A single cysteine lies among the strands and loops that form the binding site on the target, bacterial 6-carboxy-5,6,7,8-tetrahydropterin synthase. The binder is a 76-residue minibinder that meets this site mainly through its own strands. All structures and changes in binding described here come from computational prediction, with no laboratory measurement.

Target sequence: MPKTTLICSFDICAAHQLYNKNWDAQKNIKIFGKCANIHGHQYKLEAFLSGSIDQDTGMLINGYEVERIIGTFLKEKFDHKFLNEDVEFFKTHQPTAEWIAAWVYNQIKDMFPENINLDKVRLYETPELAVEYVD

Starting binder sequence: GGNEVAEVIINAQRHKNFDGNIQYSLWVFEKKKSGRITIFYDAFSDDKEEILKLVEEVIEKYKELGIKIKYMFQDV

Predicted structure:
């Protein structure tokens, strides 16, 4: 069956530190480099939503509804946060781009109508570096 | 209490934004006596001097309050 994919993009800023408490300072610096210090990023998040086009509306889903659902989550849980301490998941996981993408995916995947699937999340940590998470 | 500010970390960064332009950011972290770190303030500008002025304003605020300041500048 044909599928249409809607891609929604969001800008977020947040801070994090990549540090393993089980390692000494030398190992943390060797593994994480500058990321072992507290610092911030301007992230870009893309959500990929798929399903069938509604015959009556001509839409997959109302784009404003998607922006509200995802935007509300991001504003409350991600934006302007120190991820290590402000997000429960990151008290036990390194807030790497990889784990952030997975976290966002799993937090929002069930927030859409049943006929709409969240295929993946793409997260840019910088303009040159992105990760994708697919369930 | 544990919510009192023990130290402020002032981070200034130079980075490339998604438009391809160089941008400057200021991040102000407050470290509480409990050890908890929170973002107090952040700002972004294409104008380096605007960010440096904000840095000076933040420095003046925390010096007046007698709070220890840690500086972390990246390419600024």
């Amino acid at each position: 069956m044909p599928k249409t994919t809607l891609i929604c993009s969001f800008d977020i800023c947040a801070a994090h530190q990549l540090y393993n408490k089980n390692w000494d300072a030398q190992k943390n610096i060797k593994i994480f480099g500058k990321c072992a210090n507290i610092h911030g990023h301007q992230y870009k998040l893309e959500a990929f939503l798929s399903g069938s086009i509604d015959q009556d509306t001509g839409m997959l889903i109302n784009g404003y509804e998607v922006e509200r659902i995802i935007g509300t989550f991001l504003k409350e849980k991600f934006d302007h946060k120190f991820l290590n301490e402000d997000v429960e998941f990151f008290k036990t996981h390194q807030p790497t781009a990889e784990w952030i993408a997975a976290w966002v995916y799993n937090q929002i995947k069930d927030m859409f109508p049943e006929n709409i699937n969240l295929d993946k999340v793409r997260l840019y940590e910088t303009p040159e570096l992105a990760v994708e998470y697919v369930d | 209490g544990g919510n009192e500010v023990a130290e402020v970390i002032i981070n200034a960064q130079r980075h490339k934004n998604f438009d391809g332009n160089i941008q400057y950011s200021l991040w102000v972290f407050e470290k509480k006596k409990s050890g908890r770190i929170t973002i107090f303030y952040d700002a972004f500008s294409d104008d380096k001097e605007e960010i440096l002025k904000l840095v000076e304003e933040v420095i003046e605020k925390y010096k007046e309050l007698g709070i220890k300041i840690k500086y972390m500048f990246q390419d600024v």

In the starting model, binder W27 rests against target C13, A14, A15 and G40. Binder F29, I37 and I39 together cover target A15, I38 and the H80–F82 loop, while binder F18 reaches target Y43, K44, Y124, T126 and P127. Each mutant is built on the running best, initially the starting binder, and compared with it.

R36K, in binder strand 3, is predicted to be tolerated, with binding about unchanged, and is not kept. The arginine forms a salt bridge with target D86, whereas the shorter lysine only grazes target E85 and D86. That bridge seems to add little, at least while a positive charge remains nearby.

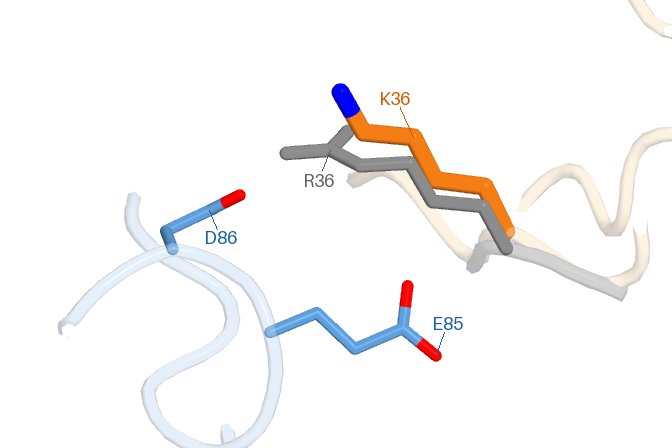
Binder R36K beside target E85 and D86, with the old side chain in gray, the new one in orange and target residues in blue. In every panel, a dashed line is a polar contact in that particular model; the text goes by what most predictions agree on, which may be fewer bonds.

Q23E, in strand 2, is predicted to bind better and becomes the running best. The glutamine's hydrogen bond to target Q42 gives way to a marginal contact, but binder H15 now bonds to that residue, and binder Q74 to target N37. The benefit may come from these rearrangements more than from the glutamate itself.

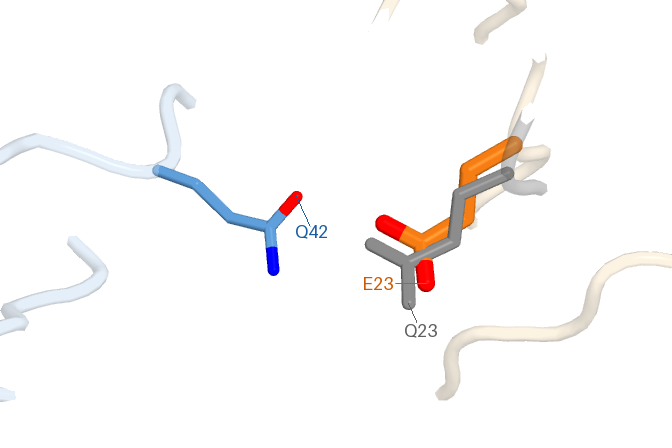
Binder Q23E beside target Q42.

K16R+I39P+M72I, spanning strands 1, 3 and 4, is predicted to bind worse and is dropped. Binder position 16 keeps its salt bridge with target E128, and position 72 stays against target N37, although binder Q74 loses its hydrogen bond there. Proline at 39 retains target K81 and F82 but gives up the isoleucine's reach to A15 and H80, making it the likeliest cause.

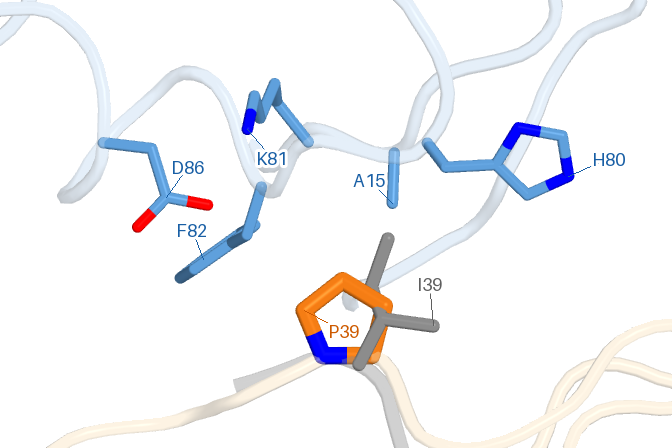
Binder I39P with target A15, H80, K81, F82 and D86.

I39P alone is predicted to be damaging, so the Q23E design remains the running best. Contact with target A15 and H80 is again lost, along with the hydrogen bonds from binder H15 and Q74, and new contacts elsewhere do not compensate. Proline lacks a backbone NH and suits strands poorly, so the cost may involve the backbone as well as the packing.

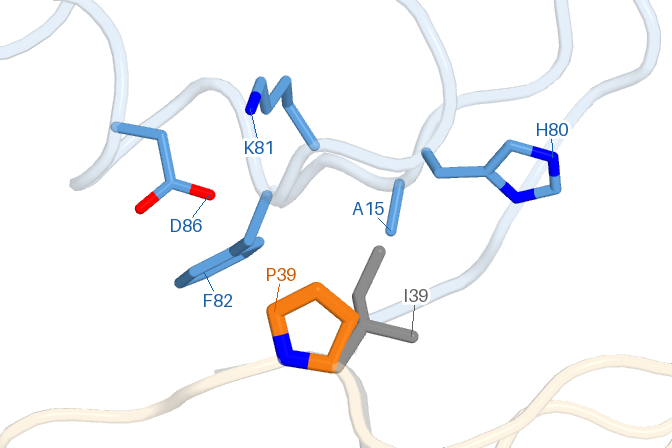
Binder I39P facing target A15, H80–F82 and D86.

Q13R+I39A+F44M, in strands 1 and 3, is predicted to bind worse and is set aside. Arginine preserves the glutamine's hydrogen bond to the backbone of target G40, and methionine preserves contact with target Q42. Alanine, however, leaves the isoleucine's patch almost bare, only brushing target F82, and the bonds from binder H15 and Q74 disappear. Lost packing is a plausible cause, though it is not isolated.

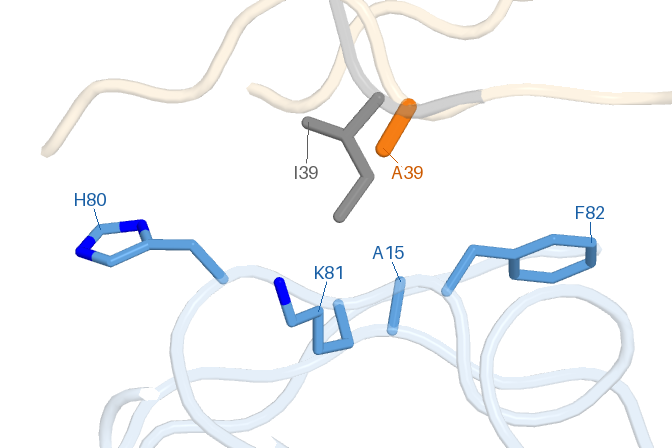
Binder I39A with target A15, H80, K81 and F82.

H15F+K16R+S25M, in strands 1 and 2, is predicted to be advantageous, and all three mutations are carried forward. Phenylalanine replaces the histidine's hydrogen bond to target Q42 with packing. Methionine lies against target G40 and H41, where serine made no stable contact. Arginine only skims target P127 and E128 in this model, without the lysine's salt bridge, and binder I39 loses target A15. Added nonpolar contact probably outweighs the losses, but no single mutation can be credited.

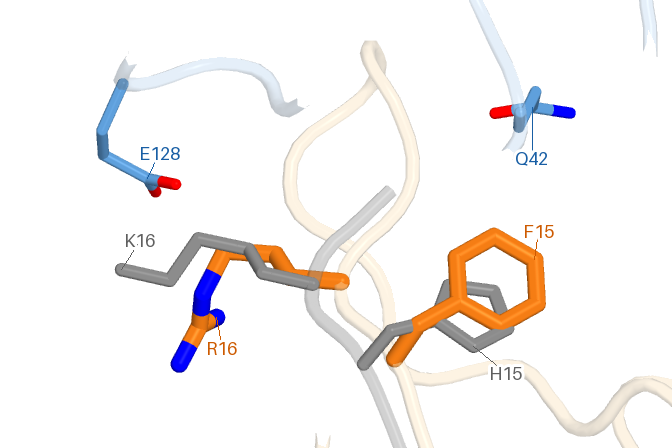
Binder K16R and H15F with target Q42 and E128.

Q13M+F18Y+F44M is predicted to bind worse, leaving the running best unchanged. In the binder loop, tyrosine keeps the packing of F18 and adds hydrogen bonds to the target backbone at Q42, K44 and Y124. Position 44 still meets target C13, while methionine at 13 loses the packing on target H39 and the hydrogen bond to G40. These mixed changes do not identify the cause.

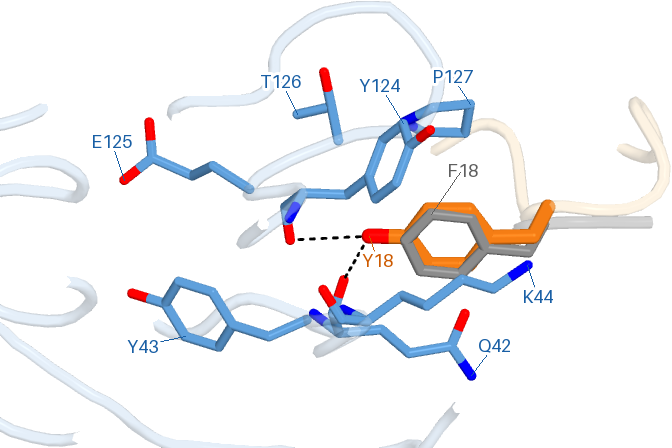
Binder F18Y among target Q42–K44 and Y124–P127.

F18L+F29V+F44S, which removes aromatic rings from the loop and strands 2 and 3, is predicted to be highly damaging and is discarded. Leucine loses target Y43, Y124, T126 and P127. Valine holds target I38 but no longer reaches A15 or F82, and serine leaves target C13. Shrinking all three side chains apparently strips packing from much of the site at once.

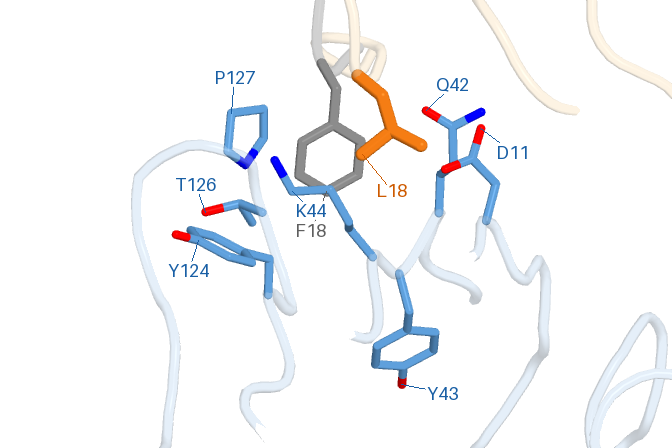
Binder F18L with target D11, Q42–K44, Y124, T126 and P127.

F18L by itself is predicted to bind worse and is not retained. Leucine contacts target D11, Q42 and K44 and makes a backbone hydrogen bond to Q42, but again misses the patch around target Y43, Y124 and P127. A broad, flat ring probably fits these tyrosine and proline surfaces better than a branched chain. The loss is smaller than in the triple mutant, suggesting that F29V, F44S or both carry a cost of their own.

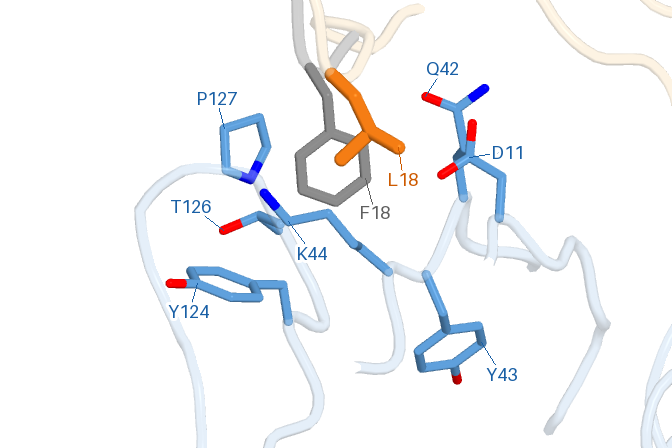
Binder F18L near target D11, Y43, K44, Y124 and P127.

N11V+I39W+F44M, in strands 1 and 3, is predicted to bind far worse and is rejected. Valine cannot make the asparagine's hydrogen bond to the backbone of target I38, and methionine loses target C13. Tryptophan gains target A14, A15 and H80 but leaves F82, while binder M25 and I37 also lose packing. The bulky ring may displace its neighbours, although its share of the damage is unresolved.

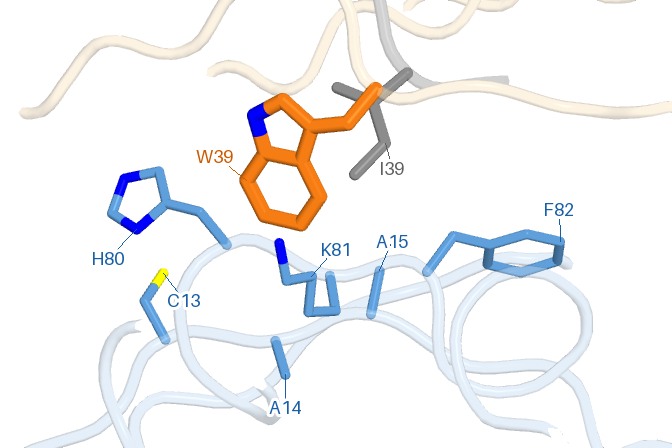
Binder I39W with target C13–A15 and H80–F82.

The loop mutation F18D is predicted to be damaging, and the running best stands. Aspartate forms a salt bridge with target K44, but it gives up the ring's packing and brings a negative charge close to target D11. Neither this bridge nor one gained between binder R36 and target D86 appears to repay those costs.

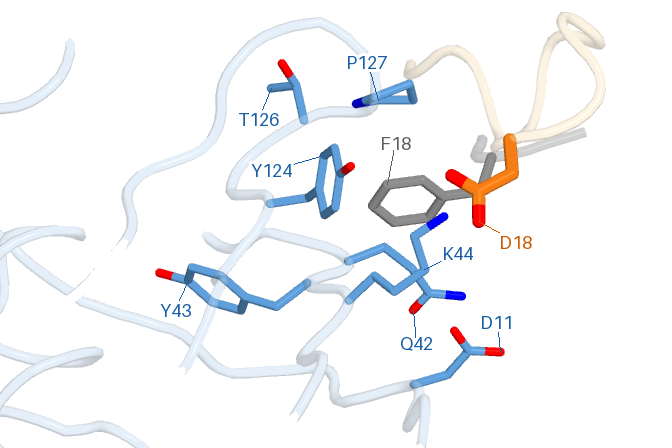
Binder F18D with target D11, Q42–K44, Y124, T126 and P127.

W27M+I39F+M72H, across strands 2, 3 and 4, is predicted to bind worse and is not carried forward. Methionine keeps only target G40, uncovering the C13–A15 stretch whose small side chains seem well suited to a flat tryptophan. Phenylalanine at 39, like tryptophan there, moves from target F82 toward A14, A15 and H80, and histidine scarcely reaches target N37. Any of these changes could contribute.

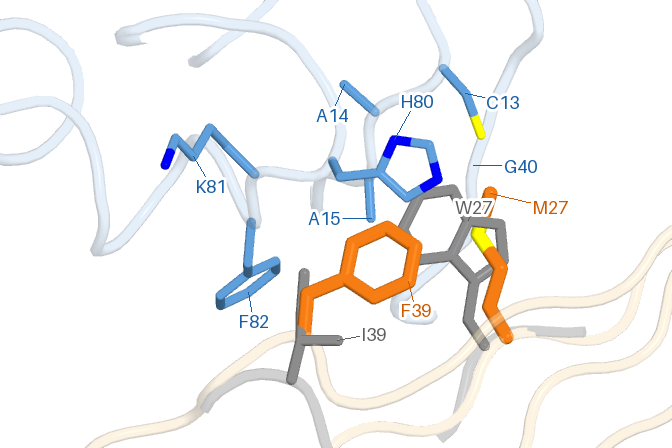
Binder W27M and I39F with target C13–A15, G40 and H80–F82.

I37Q+D42N+Q74N, in strands 3 and 4, is predicted to be damaging and is dropped. Glutamine at 37 retains target F82 but loses I38. Asparagine at 42 keeps the hydrogen bond to target H80, and position 74 loses only faint contacts with target N37 and H39. A polar group on a hydrophobic patch is a reasonable explanation, though removing the charge at 42 may also matter.

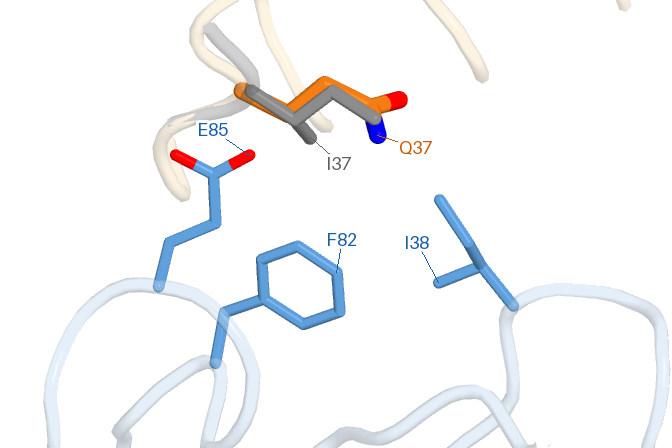
Binder I37Q with target I38, F82 and E85.

Q13S+M72I+Q74M, in strands 1 and 4, is predicted to bind better and takes over as the running best. Methionine at 74 settles against target K34 and H39, where glutamine was hardly engaged, and isoleucine maintains contact with target N37. Serine gives up the packing and hydrogen bond that binder Q13 made at target H39 and G40, so those are dispensable in this setting. The new methionine contact may drive the gain, but it is not tested alone.

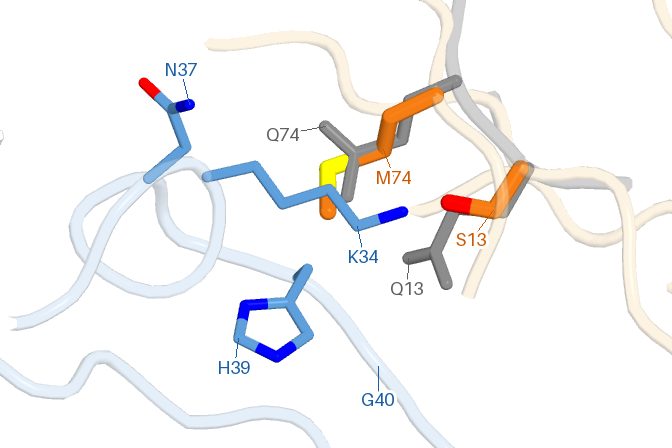
Binder Q74M and Q13S with target K34, N37, H39 and G40.

R16L, in strand 1, is predicted to bind far worse and is not kept. In the running best, arginine both rests on target P127 and forms a salt bridge with E128. Leucine keeps only the proline contact, and binder N11, M25 and M74 each lose some packing. The charge pair may therefore help to seat the wider interface.

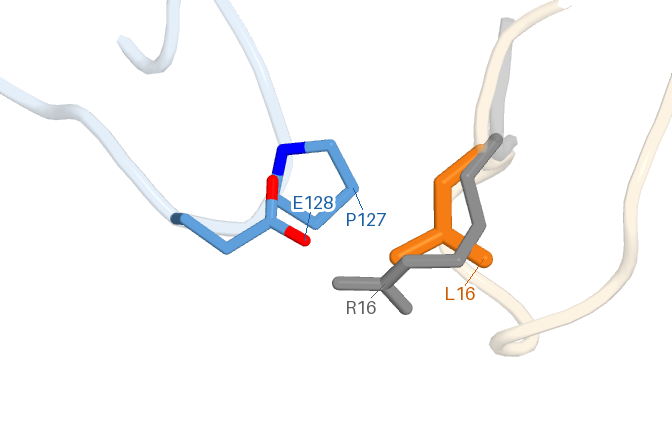
Binder R16L beside target P127 and E128.

F18D, now made on the current running best, is predicted to be severely damaging and is discarded. Aspartate again trades aromatic packing for a salt bridge with target K44, close to the like charge of target D11. This time the binder shifts on the target, breaking the bridge from binder R16 to target E128 and pulling binder M25 off target G40. This movement may explain the larger penalty.

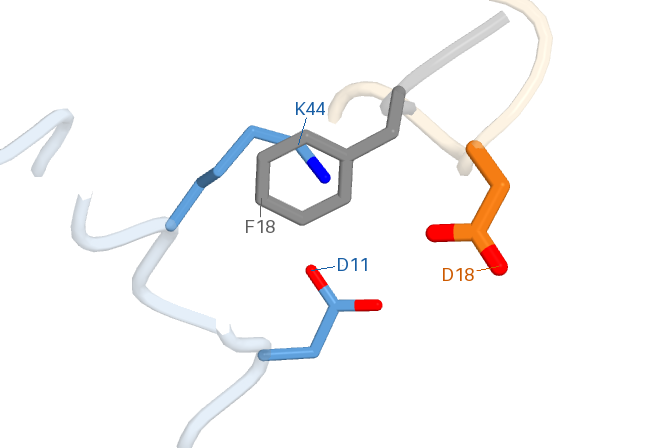
Binder F18D with target D11 and K44, the old binder laid onto the new pose.

The best design overall is Q13S+H15F+K16R+Q23E+S25M+M72I+Q74M. It is predicted to bind far better than the starting binder, and its interface is modelled with confidence.

Final binder sequence: GGNEVAEVIINASRFRNFDGNIEYMLWVFEKKKSGRITIFYDAFSDDKEEILKLVEEVIEKYKELGIKIKYIFMDV

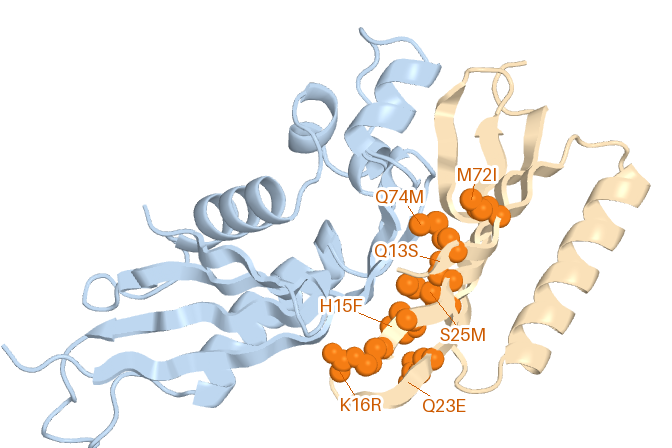
The whole final complex, with the target in pale blue, the binder in pale orange and side chains that differ from the start as orange spheres.

For this target, the predictions most clearly favor phenylalanine at binder position 18, against target Y43, Y124 and P127, and a long, positively charged side chain at 16, beside target E128. Evidence from combined mutations supports aromatic residues at binder 27, 29 and 44 around target C13–A15, and isoleucines at 37 and 39 against target F82. It also supports phenylalanine at 15 and methionines at 25 and 74 for nonpolar coverage, and asparagine at 11 to bond with the target backbone. Glutamate is favored over glutamine at binder 23, while 36 accepts arginine or lysine. The predictions argue against leucine or aspartate at binder 18, leucine at 16 and proline at 39, and, less directly, against a very small or bulky residue at 39 or a polar one at 37.